Biochemist: What is the target, and where does the binder sit?

Structural biologist: It is a bacterial B12-binding domain-containing protein. The site spans loops and helices, mixing exposed hydrophobic side chains with charged ones. Every structure and effect on binding here comes from computation, not measurement.

Biochemist: The target sequence is: MQKKRILIGTLGVDQHEVGSRVVSRILRDAGMEVIYIGRFNTPKSIIKTTIEESVNVIGLSCYSWEYLSYVPELIDLLKKEGIDIPVVVGGGIFTKSDELKLKEIGVQAVFGPGTSSDRIVQGIEQVIQKVSNETI

The 78-residue minibinder, our initial working design, is: SLSPEERERRERLEKIRASFESDRPFLLALLAHGLSYEEPGRYVSVDGYSEAEKARYAAQVREYIAYIDRKLAEIAAQ

Structure prediction before any mutation:
Amino acid sequence: MQKKRILIGTLGVDQHEVGSRVVSRILRDAGMEVIYIGRFNTPKSIIKTTIEESVNVIGLSCYSWEYLSYVPELIDLLKKEGIDIPVVVGGGIFTKSDELKLKEIGVQAVFGPGTSSDRIVQGIEQVIQKVSNETI
Amino acid sequence: SLSPEERERRERLEKIRASFESDRPFLLALLAHGLSYEEPGRYVSVDGYSEAEKARYAAQVREYIAYIDRKLAEIAAQ
């Protein structure tokens, strides 16, 4: 069976709608292995943990404009390191325009505020399956 | 005057700058008051941590402040 090992980190100071800890529990209840790293992790430290723990998906929970600087740096570092691990982003005050910009940067899925637990699980599963189908 | 594209770029940079500037004092307060982040919305005193745990947590927070300061400097050079 393919392992579903998800790293969950949090950007910004306050996220009331969907906490990264709540998302971690939802994913664990769905049978995923979650590595919860919390807040105050730089893009470089995310990369280090991703390698050390053999992470399959990087999930970032965010409620500030910081993601516009953080996410591009993270994706650029992943490319420089030759790491083909999908990044997903959730929480915050995302418009459809913001979602499009994130996907242009290389984010594989965006979960806006109020996204149900079922849709989060399905979205993560789809991201993992998409990567498995592209391993040629 | 600036093109619409350049105006939008400057607006986005200002949003990013304001977010980092808002987060920075909070991070400094965590260090100054000996508070740690335990989970969303819950902060606790580090007084109960081992000396190694206190040092690791403080180093993590300081490293993130340095990251913020690097990004703020990059924006200021624009």

What does the candidate Q60I/R70N do?

Structural biologist: In the binder's second helix, Q60 hydrogen-bonds to the backbone of target R39 and F40, while R70 pairs with target E73. The candidate ranks worse, with no reliable placement. Isoleucine cannot make those hydrogen bonds and asparagine lacks the charge, so either replacement could be responsible.

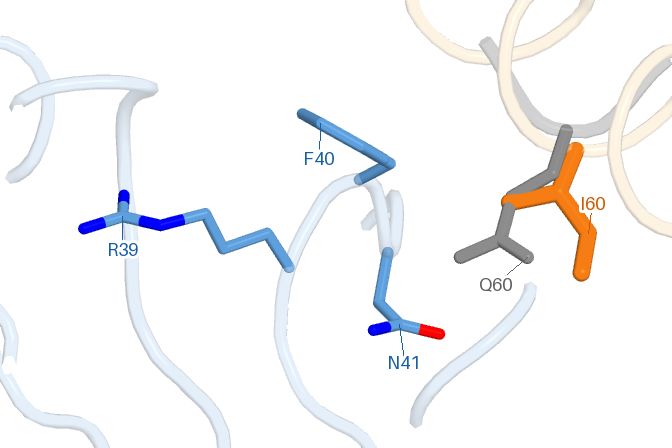
Q60I beside target R39, F40 and N41, with the old side chain gray, the new orange and target residues blue. Dashes in these pictures mark polar contacts in a single prediction; the text goes by what most predictions agree on, which may be fewer bonds.

Biochemist: And D23R/F26Y, in the first helix?

Structural biologist: Both original residues touch target V13, and D23 lies near the similarly charged target E66. The ranking hardly moves, so neither is kept. R23 forms salt bridges with target D14 and E66, but Y26 has no stable contact; perhaps gain and loss cancel.

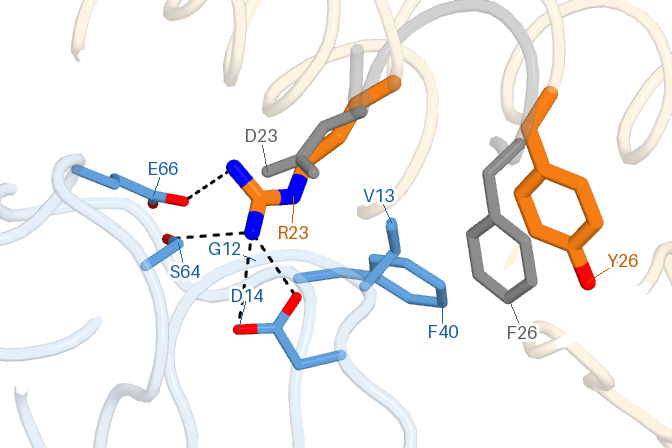
D23R/F26Y near target V13, D14, S64 and E66.

Biochemist: What about K15F/Q60M?

Structural biologist: K15, in the first helix, rests against target W65, and Q60 bonds to the target backbone. This comes out behind, and its pose is uncertain. Methionine, like isoleucine, lacks glutamine's amide, though K15F may contribute too.

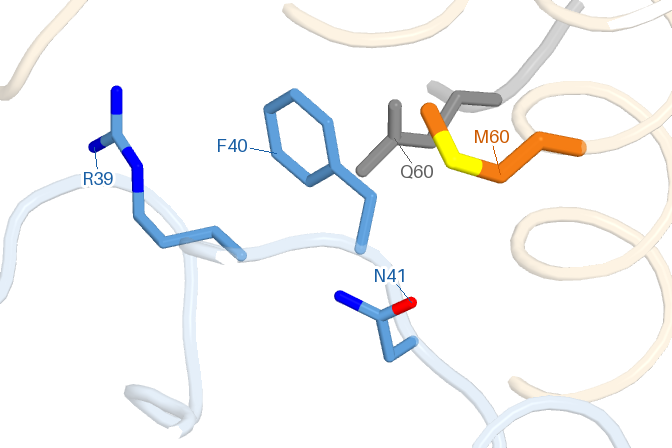
Q60M beside target R39, F40 and N41.

Biochemist: How does E38D/Y64Q fare?

Structural biologist: E38, on the first strand, grazes target R21; Y64 lies against target F40, N41 and T42. It ranks level and is not adopted. Q64 hydrogen-bonds to target Y70, and binder S19 to target E66, possibly offsetting the accompanying loss of Q60's backbone bonds.

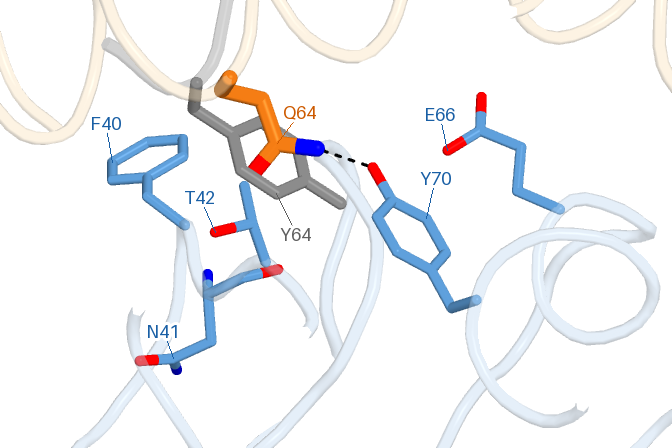
Y64Q among target F40, N41, T42 and Y70.

Biochemist: And L27H/Y57E?

Structural biologist: L27 presses on target F40, which Y57 only brushes. The pair is predicted to impair binding. No dependable pose emerges, but polar side chains plausibly make poorer neighbours for that phenyl ring.

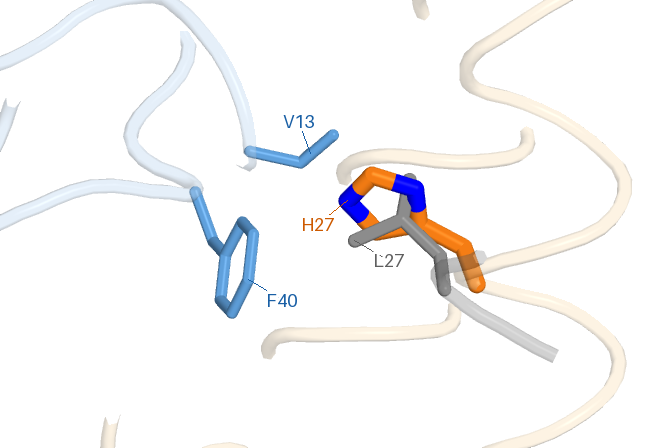
L27H near target V13 and F40.

Biochemist: What happens with K15L/Y37Q?

Structural biologist: K15 touches target W65, and Y37 both touches and hydrogen-bonds to target R39. Predicted binding is essentially unchanged, so the working design stays. Both new residues preserve those contacts, suggesting that neither the lysine charge nor the tyrosine ring is essential.

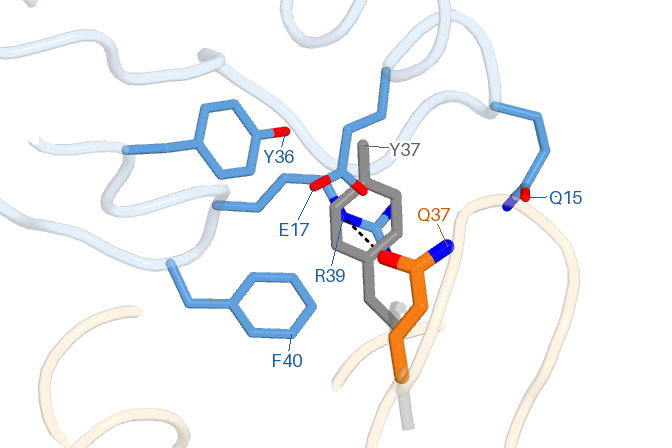
Y37Q near target Q15, E17 and R39.

Biochemist: And F20R/Y67Q?

Structural biologist: F20 lies over target E66 and S69, and Y67 over target T42, P43 and Y70. This ranks far worse, with no trustworthy placement. Removing an aromatic face from each helix probably costs substantial packing.

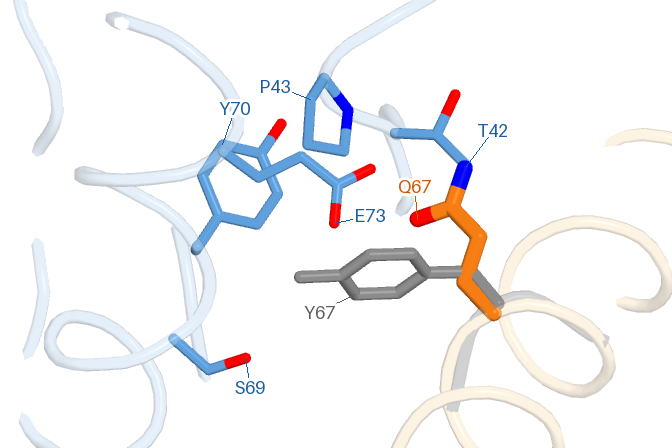
Y67Q, overlaid on the earlier pose, near target T42, P43 and Y70.

Biochemist: What does L30E/Y64R do?

Structural biologist: L30 and Y64 both contact target F40. The candidate comes out behind, and its contacts cannot be assigned confidently. Placing charges around a hydrophobic ring may be costly, although the two effects are not separated.

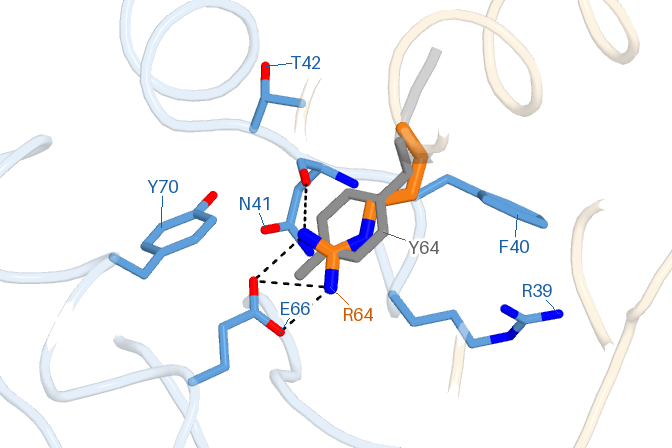
Y64R among target F40, N41, T42 and E66.

Biochemist: How about F20L/Y64E?

Structural biologist: F20 covers target E66 and S69, while Y64 meets the target's F40 loop. Predicted binding is greatly impaired, leaving no clear pose. Leucine may cover too little surface, and glutamate may repel target E66.

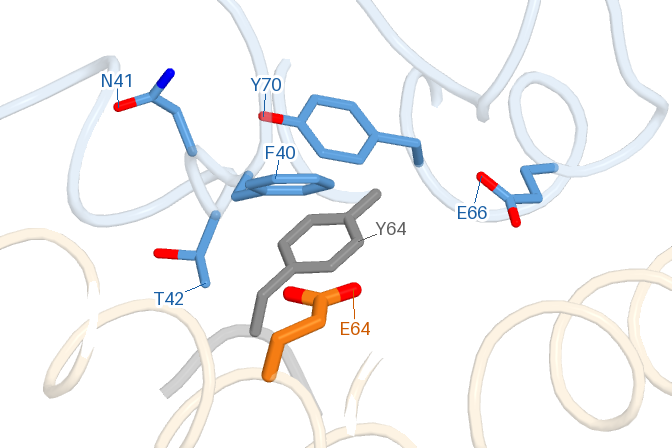
Y64E, overlaid on the earlier pose, near target F40, T42 and E66.

Biochemist: And L27F/K71N?

Structural biologist: L27 contacts target F40; K71 hydrogen-bonds to target S69 and pairs with target E73. It ranks worse, without a settled pose. Phenylalanine might crowd its neighbours, while the short, neutral asparagine cannot keep the salt bridge.

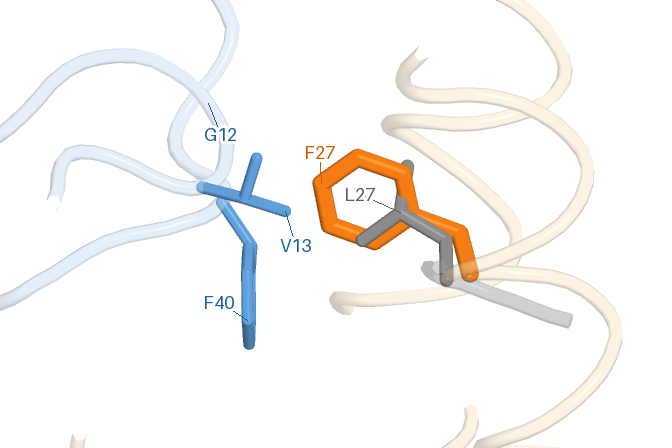
L27F beside target G12, V13 and F40.

Biochemist: What about F26W/Y67W?

Structural biologist: F26 touches target V13, and Y67 covers target T42, P43 and Y70. This ranks far better and becomes the working design. W26 reaches both V13 and F40 on the target, while W67 keeps the tyrosine's packing and adds a hydrogen bond to target E73. Binder G41 gains a backbone bond with target Q15, and binder R42 a salt bridge with target D14. The larger indole rings probably fill the interface better, but neither can be credited alone.

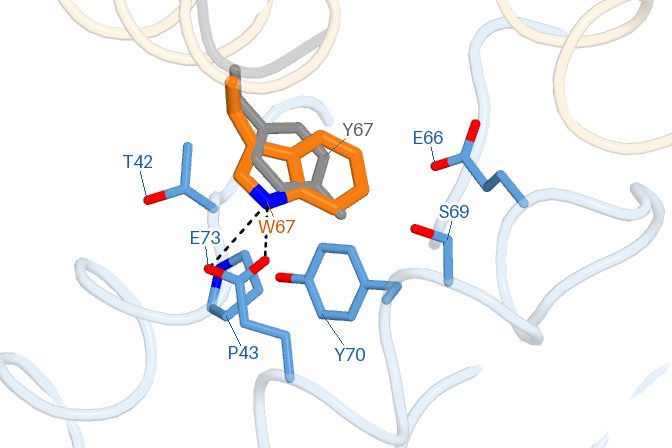
Y67W among target T42, P43, Y70 and E73.

Biochemist: How does F20N/R70M compare?

Structural biologist: F20 sits on target E66 and S69, and R70 pairs with target E73. The candidate falls far behind in the prediction and cannot be placed reliably. Every candidate lacking F20 has dropped sharply, implicating its ring, though always alongside another replacement.

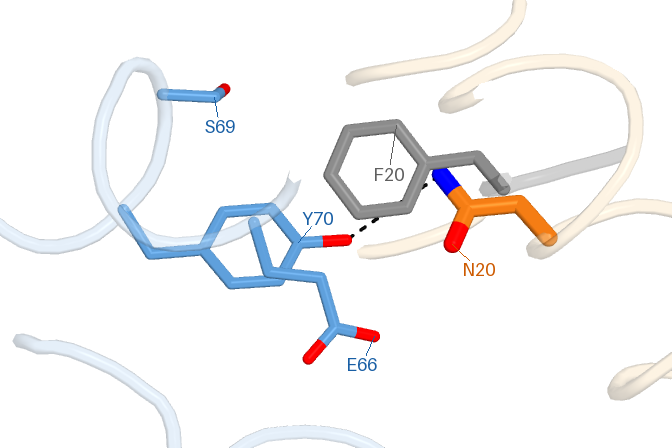
F20N near target E66, S69 and Y70.

Biochemist: And K15L/V44L?

Structural biologist: K15 contacts target W65, and V44, on the second strand, contacts target F40. This comes out ahead, and both replacements join the working design. L15 still meets W65, a reasonable hydrophobic partner, while L44 only skims target R39 and F40. The contacts do not explain the gain.

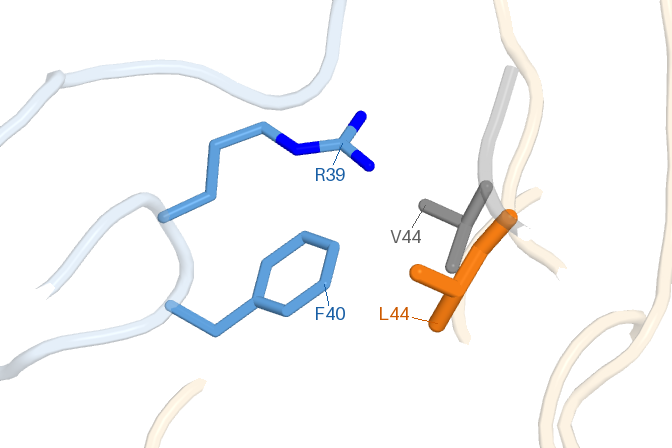
V44L beside target R39 and F40.

Biochemist: What does S19R/Y43T do?

Structural biologist: S19 lightly touches target W65 and E66; Y43 leans on target Q15 and makes a backbone hydrogen bond with target R39. It ranks worse. T43 retains those contacts and R19 pairs with target D14, but hydrogen bonds from binder Q60 to target N41 and binder Y64 to target E66 disappear. The long arginine may disturb the surrounding fit.

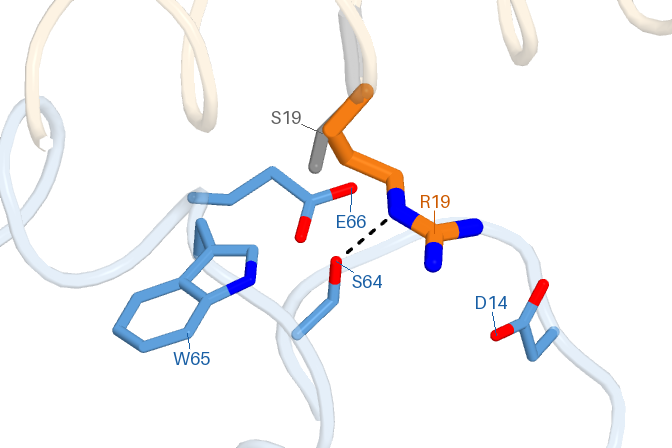
S19R near target D14, S64, W65 and E66.

Biochemist: And S19R/L44V?

Structural biologist: S19 grazes target W65 and E66, as L44 does target R39 and F40. The pair is predicted to impair binding. V44 regains its F40 contact and R19 bridges target D14 and E66, yet the same hydrogen bonds vanish. That points toward arginine, although reverting L44 may also matter.

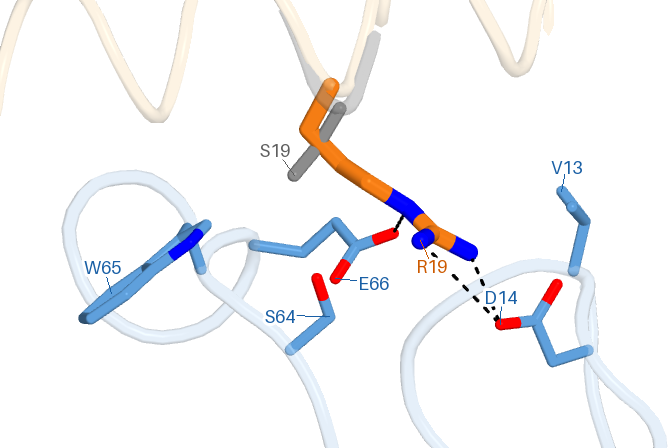
S19R near target V13, D14, S64 and E66.

Biochemist: What about E8D/Y64K?

Structural biologist: E8 lies near the likewise negative target D98; Y64 touches target F40 and N41 and hydrogen-bonds to target E66. The prediction is about even, so neither is retained. D8 pairs with target K101, while K64 pairs with E66 and bonds to the N41 backbone, perhaps compensating for the lost ring.

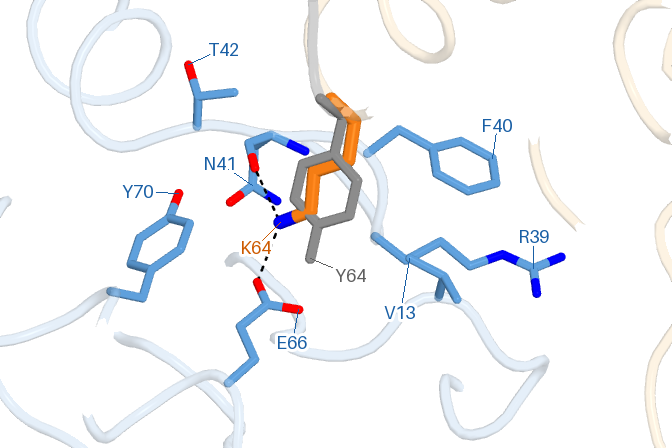
Y64K among target F40, N41 and E66.

Biochemist: Which design is best overall?

Structural biologist: The one carrying K15L/F26W/V44L/Y67W, which ranks far better than the start and has a confidently predicted interface: SLSPEERERRERLELIRASFESDRPWLLALLAHGLSYEEPGRYLSVDGYSEAEKARYAAQVREYIAWIDRKLAEIAAQ

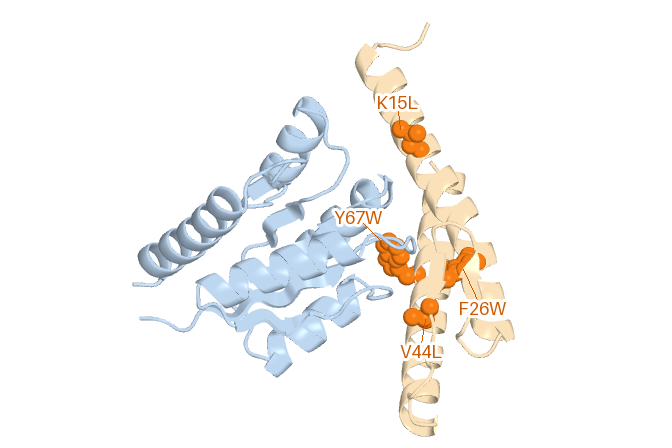
The final complex, with the target pale blue, the binder pale orange and changed side chains as orange spheres.

Biochemist: So what does this target want from a binder?

Structural biologist: The predictions favor broad aromatic contacts: binder F20 over target E66 and S69, W26 across target V13 and F40, and W67 against target T42, P43 and Y70. Aliphatic binder residues complete the packing, with L27, L30 and V61 around target F40, and L15 and I16 on target W65. Polar support comes from binder Q60's amide and the G41 to Y43 stretch along the target loops, and from binder K71 beside target E73.

Binder position 64 tolerates glutamine or lysine in the pairings seen. The predictions argue against losing F20, making 27 or 30 polar, making 60 hydrophobic, or putting arginine at 19, though each inference rests on paired replacements. Extra salt bridges alone do not ensure better predicted binding.